A lone tyrosine lies among the methionines, leucines and alanines of a mostly helical site on the target, a bacterial type III secretion system needle protein.

The target sequence is: MNIGNKAPGLDLGSMFQTGVNSIGDKGKELQARMENLMSQDQVSPEDMMQIQFEMGQYNAALEALSSVTKSMTDMLKSLSQRTG

The starting design, a 94-residue minibinder, is: SSPEENIEEFLKEAKEDDKELLELIRELLLTKVEILKKNGVSEEEANEVVEEAKEEIRTMFKFIERAGEFADEILNFLRKILRQVLEVLKKINQ

Predicted complex (target, then binder):
Amino acid sequence: MNIGNKAPGLDLGSMFQTGVNSIGDKGKELQARMENLMSQDQVSPEDMMQIQFEMGQYNAALEALSSVTKSMTDMLKSLSQRTG
Amino acid sequence: SSPEENIEEFLKEAKEDDKELLELIRELLLTKVEILKKNGVSEEEANEVVEEAKEEIRTMFKFIERAGEFADEILNFLRKILRQVLEVLKKINQ
Repeated sequence: MNIGNKAPGLDLGSMFQTGVNSIGDKGKELQARMENLMSQDQVSPEDMMQIQFEMGQYNAALEALSSVTKSMTDMLKSLSQRTG
Repeated sequence: SSPEENIEEFLKEAKEDDKELLELIRELLLTKVEILKKNGVSEEEANEVVEEAKEEIRTMFKFIERAGEFADEILNFLRKILRQVLEVLKKINQ
């Protein structure tokens, strides 16, 4: 049995989706805050900058989830290879 | 230097202060190196694998740092996935 078939009970794709779901509630809250600010008659530049900063953090979190998953996939995949 | 020394030096220089997380990374990398050596991989090739892993880990932490208030959720996810992958590697290494 090669490692490329993955160990039974380990599903990195499902774990990635669970990670995305876990930060998704915070992302929805952030989106709702942005929509609320945009509905206001006056929106301060500071509030706009804060929302943009938090959206950047959310995007970085998605990148981090992807990076973790890729690193673990590579960890397992390289064991099945004999590449030079 | 040996792949094991390479790993230990990497972790000693790490700025992360979460001892459990660093220990999981240490065990995972050392176990992977042991598996590679058991399968005939040279120390030089194992070091190349360690260097690749170091770069991936650095990239991971760069994004986690940028994740700000989401960082705790990402770190919890990372700990959970590291534990599961380590369990798999230990079974392979038996």

All structures and outcomes here are computed predictions, untested by experiment. Each candidate makes one mutation in the template, meaning the best design so far, which at first is the starting design.

Is F77L an improvement or a regression in binding?

It is a predicted regression. On binder helix 4, Phe77 spans the target's Met15, Phe16, Gly19, Leu65 and Val68, whereas leucine reaches only Met15. The binder's Glu73 and Ile74 gain contacts nearby, and its Glu69 loses a backbone hydrogen bond to target Lys26. Leucine is probably too small to cover this broad nonpolar patch.

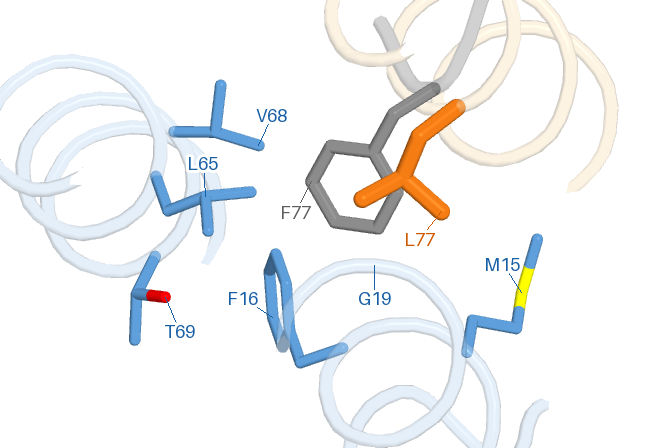
F77L is shown with the old side chain gray, the new one orange, and target residues including Met15, Phe16 and Leu65 blue. The close-ups each come from a single predicted structure, whose polar contacts are dashed; the text counts only contacts that most of the models share.

Does R26K make a stronger binder, a weaker one, or no change?

Essentially no change is predicted, and the template stays. Neither arginine nor lysine at this helix 2 position makes lasting contact with the target, and the charge is preserved.

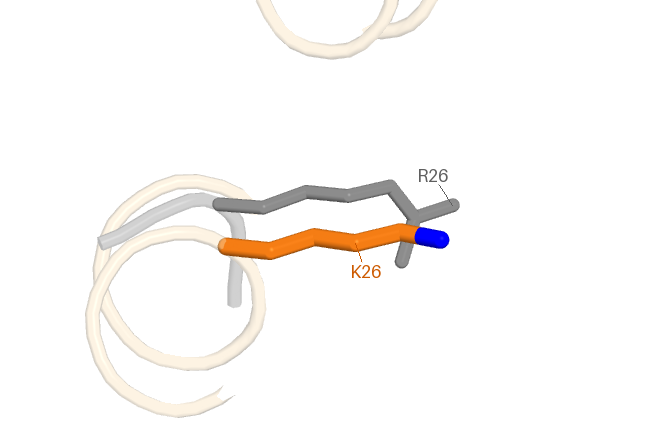
R26K is shown with no target residue near enough to draw.

How does R66K affect recognition of the target?

Predicted recognition suffers badly, and the candidate cannot be placed reliably on the target. Arg66, on binder helix 3, only grazes the target's Gln57 and Ala60, so its contacts do not explain the cost of such a conservative swap.

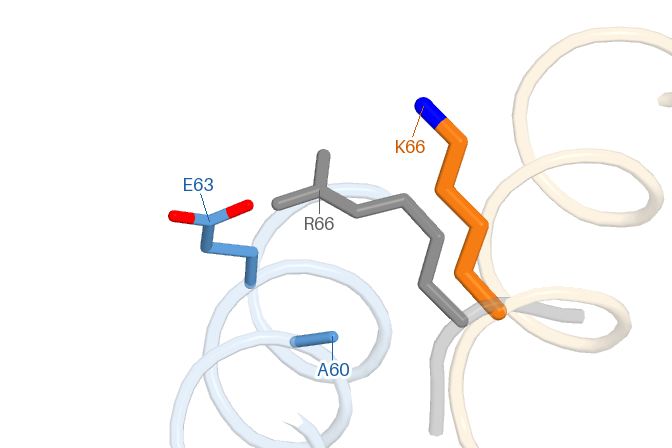
R66K is shown beside target Ala60 and Glu63.

Would A67K loosen or tighten the binder's hold?

The modelled hold loosens greatly, leaving no dependable bound arrangement. Ala67 on binder helix 3 rests against target Ala61. Two alanines let helices approach closely, and a long, charged lysine probably has no room between them.

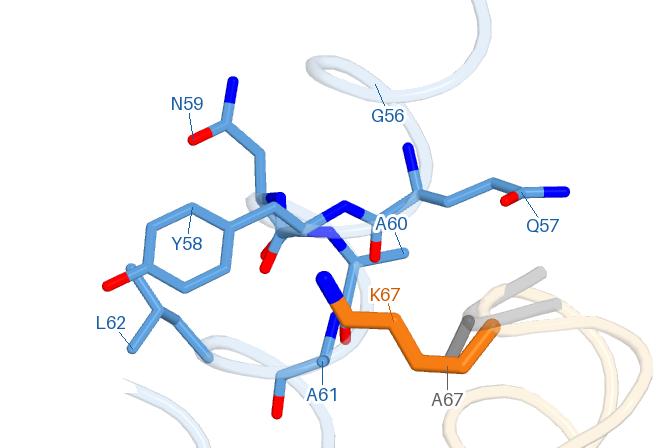
A67K is laid onto the template's pose near target Gln57, Ala60 and Ala61.

Does V85I hurt or help binding?

It is predicted to hurt. Val85 on binder helix 4 touches target Met72, and isoleucine keeps that contact while adding target Leu10. The contacts alone do not account for the decline, though the extra bulk may fit awkwardly.

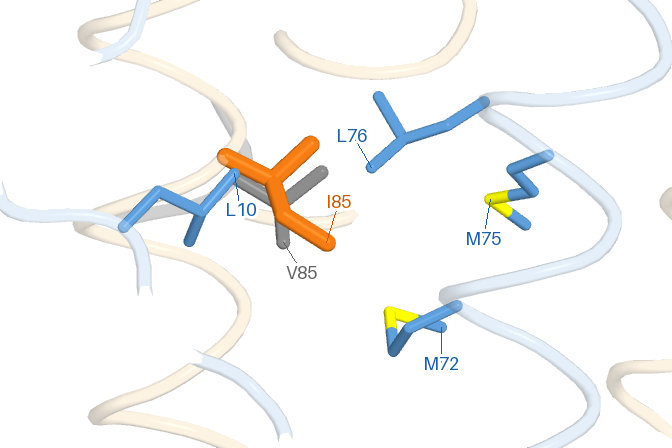
V85I is shown with target Leu10, Met72, Met75 and Leu76.

Does E56H improve on the template's binding or fall behind it?

It falls far behind in the prediction, with no trustworthy placement. Glu56 on binder helix 3 forms a salt bridge with target Lys70 and lies against target Ser71 and Asp74. A mostly neutral histidine would ease repulsion from Asp74, but giving up the bridge and accommodating a ring may cost more.

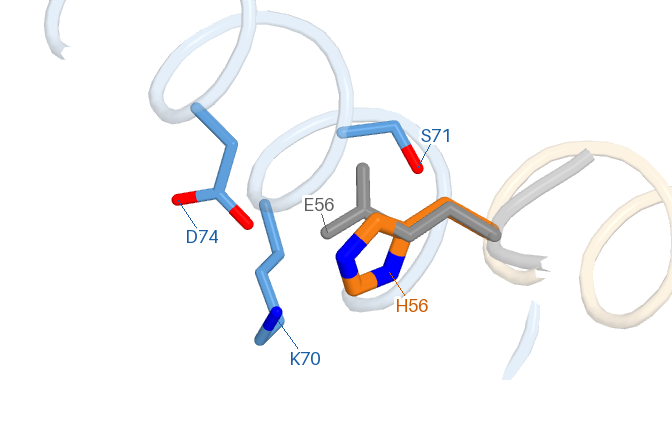
E56H is laid onto the template's pose beside target Lys70, Ser71 and Asp74.

Where does F70W belong: stronger, weaker or unchanged?

It belongs with the weaker predicted binders. Phe70, at the start of binder helix 4, nestles among the target's Ile23, Lys26, Gln57, Tyr58 and Ala61. Tryptophan meets the same residues, so its larger ring finds no new partner and perhaps fits less comfortably.

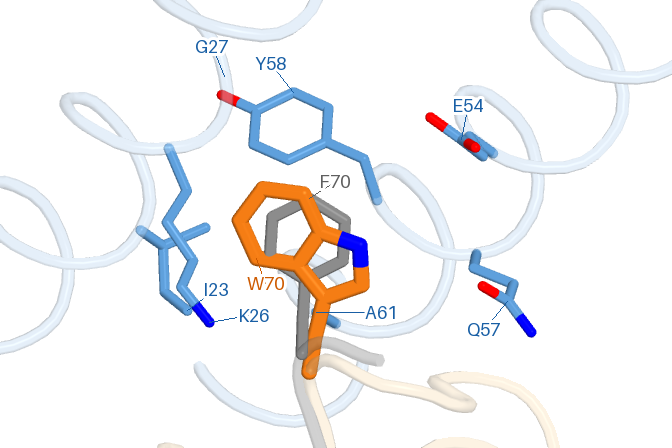
F70W is shown among target Ile23, Lys26, Gln57, Tyr58 and Ala61.

What does Q84M do to recognition?

Recognition is expected to suffer. Gln84 on binder helix 4 leans on target Met15. Methionine does too and also reaches target Leu10, while binder Ile74 picks up target Ile23. These added nonpolar contacts leave the setback unexplained.

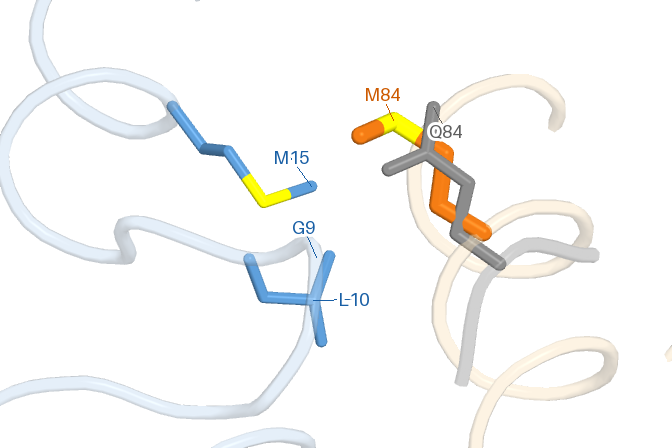
Q84M is shown with target Gly9, Leu10 and Met15.

Is F77I likely to firm up the hold or compromise it?

The computed hold is compromised. Isoleucine retains the target's Gly19 and Leu65 but gives up Met15, Phe16 and Val68, and neighbouring contacts change just as they do with leucine. Both aliphatic replacements cover only part of the patch, which suggests that it needs the breadth of the phenyl ring.

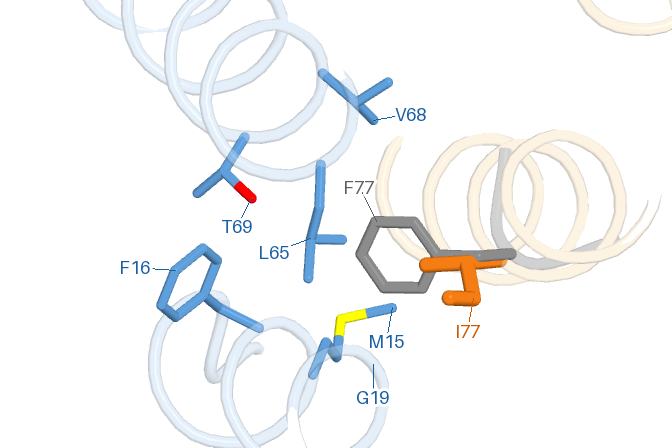
F77I is shown with target Met15, Phe16, Gly19, Leu65 and Val68.

Is binding helped or hurt by E56Y?

Predicted binding is hurt. Tyrosine gives up the salt bridge to target Lys70, makes a backbone hydrogen bond with target Ser71 and lies against target Asp74 and Met75. The binder shifts toward the target's C-terminus in its contacts, and its Leu28 and Lys32 let go of Met75. As with histidine, the missing negative charge may matter.

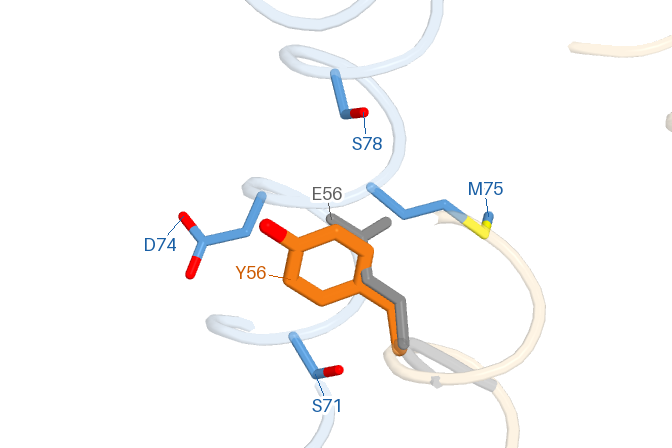
E56Y is shown with the old binder laid onto the new pose, near target Ser71, Asp74 and Met75.

For binding, is L89P a step forward or back?

It is predicted to be a long step back, with no reliable complex. Leu89 only brushes the target's Met75, Leu76 and Leu79. Proline lacks the backbone hydrogen that a helix relies on, so distortion of binder helix 4 is a likelier cause than lost contact.

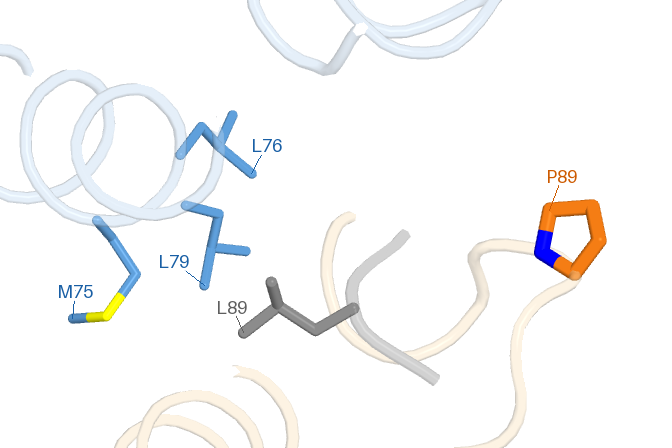
L89P is laid onto the template's pose near target Met75, Leu76 and Leu79.

Is the L28F candidate a stronger binder, a weaker one, or the same?

It is a stronger predicted binder and becomes the template. Like leucine, phenylalanine on binder helix 2 sits against target Met75, and aromatic rings often pair well with methionine sulfur. Binder Arg66 gains a salt bridge to target Glu63, while binder Glu56 hydrogen-bonds to target Ser71 and trades packing on Asp74 for Met75. Binder Lys32 loses its packing against Met75 and its bond to target Ser78. The benefit may come from the ring, these adjustments or both.

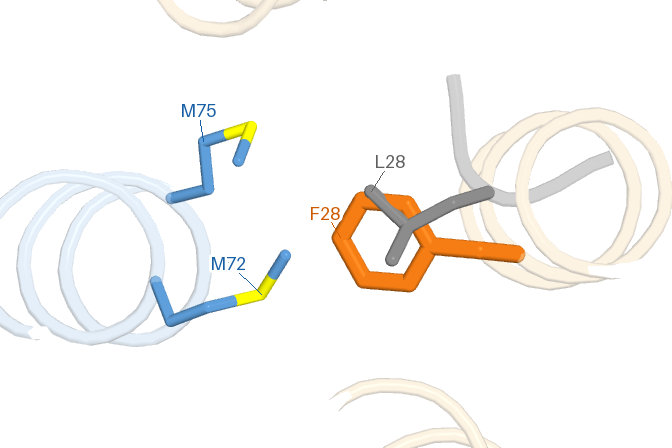
L28F is shown beside target Met72 and Met75.

How does recognition respond to A71K?

Modelled recognition improves, so A71K joins L28F in the template. Neither alanine nor lysine at this helix 4 position touches the target consistently. The only new contact is far away, between binder Ile92 and target Lys6, and does not readily explain the gain.

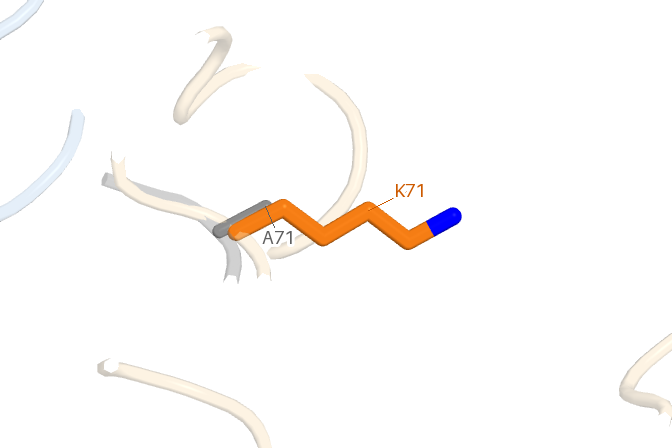
A71K is shown with no target residue within drawing range.

Would the hold tighten or slacken with F70I?

It is expected to slacken sharply, and the binder's position becomes uncertain. The shorter, branched isoleucine probably cannot fill the space that the ring occupies between target Ile23 and Tyr58. Taken with the tryptophan result, this suggests a pocket matched to phenylalanine.

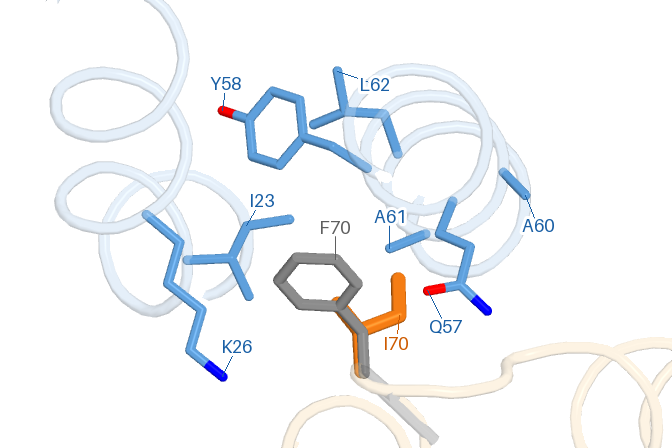
F70I is laid onto the template's pose among target Ile23, Lys26, Tyr58 and Ala61.

Does L36W help binding or hinder it?

It hinders predicted binding. Leu36 on binder helix 2 touches target Leu79, and tryptophan extends to target Ser78 and Arg82 as well. However, binder Glu48 loses its salt bridge to Arg82, and binder Glu52 its hydrogen bond to Ser78. The bulky ring seems to displace useful polar partners.

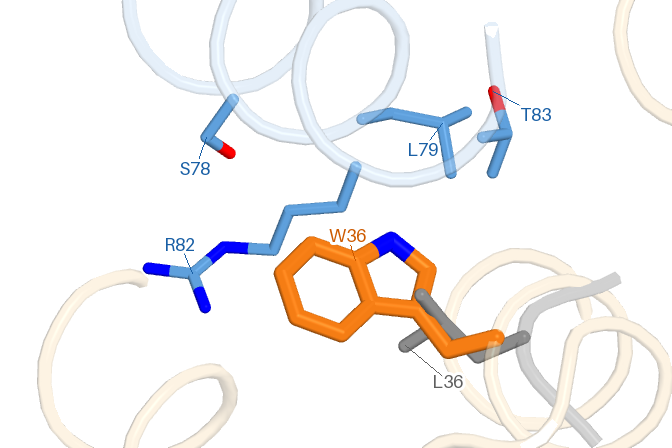
L36W is shown with target Ser78, Leu79, Arg82 and Thr83.

Is K32I a regression or an improvement in binding?

It is a predicted improvement and is kept. Lys32 on binder helix 2 hydrogen-bonds to the backbone of target Met75 and rests on target Leu79. Isoleucine keeps only the Leu79 contact. A nonpolar side chain may suit this oily spot better than a charged one, even at the price of a hydrogen bond.

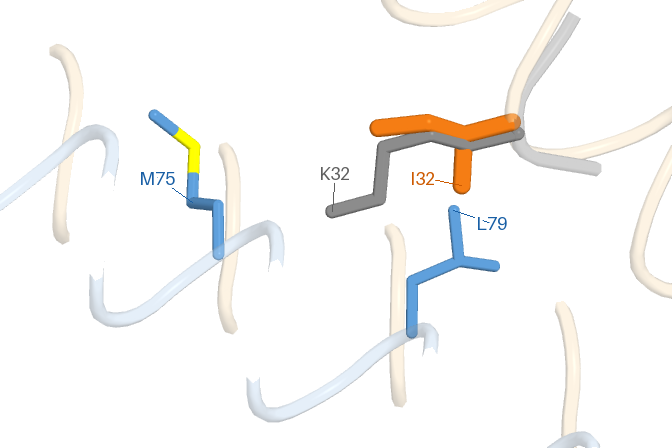
K32I is shown beside target Met75 and Leu79.

The best design combines L28F, K32I and A71K. It is predicted to bind far better than the start, with a confidently modelled interface.

Its sequence is: SSPEENIEEFLKEAKEDDKELLELIREFLLTIVEILKKNGVSEEEANEVVEEAKEEIRTMFKFIERAGEFKDEILNFLRKILRQVLEVLKKINQ

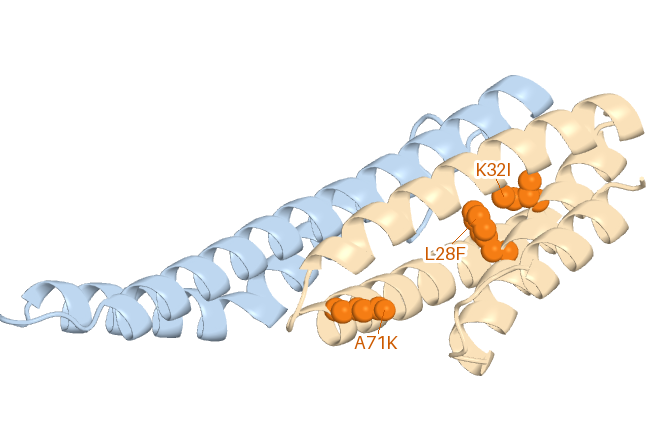
The final complex is shown with the target pale blue, the binder pale orange, and the L28F, K32I and A71K side chains as orange spheres.

What does this target want from a binder?

The predictions favor a long, closely fitted nonpolar face. On binder helix 4, Phe70 fills the pocket by target Ile23 and Tyr58, and Phe77 covers the patch around target Phe16 and Leu65. On helix 2, they favor aromatic Phe28 against target Met72 and Met75, with aliphatic Ile32 and Leu36 against target Leu79. On helix 3, they favor a small Ala67 opposite target Ala61, along with Glu56 and Arg66, while acidic side chains pair with target Arg82 at the rim. Binder Lys71 is also preferred, for no evident reason.

They argue against replacing binder Phe70 or Phe77, putting a long side chain at position 67, or introducing proline into helix 4. They also disfavor the larger or oilier side chains tried at binder positions 36, 84 and 85, each of which touches more of the target yet weakens predicted binding.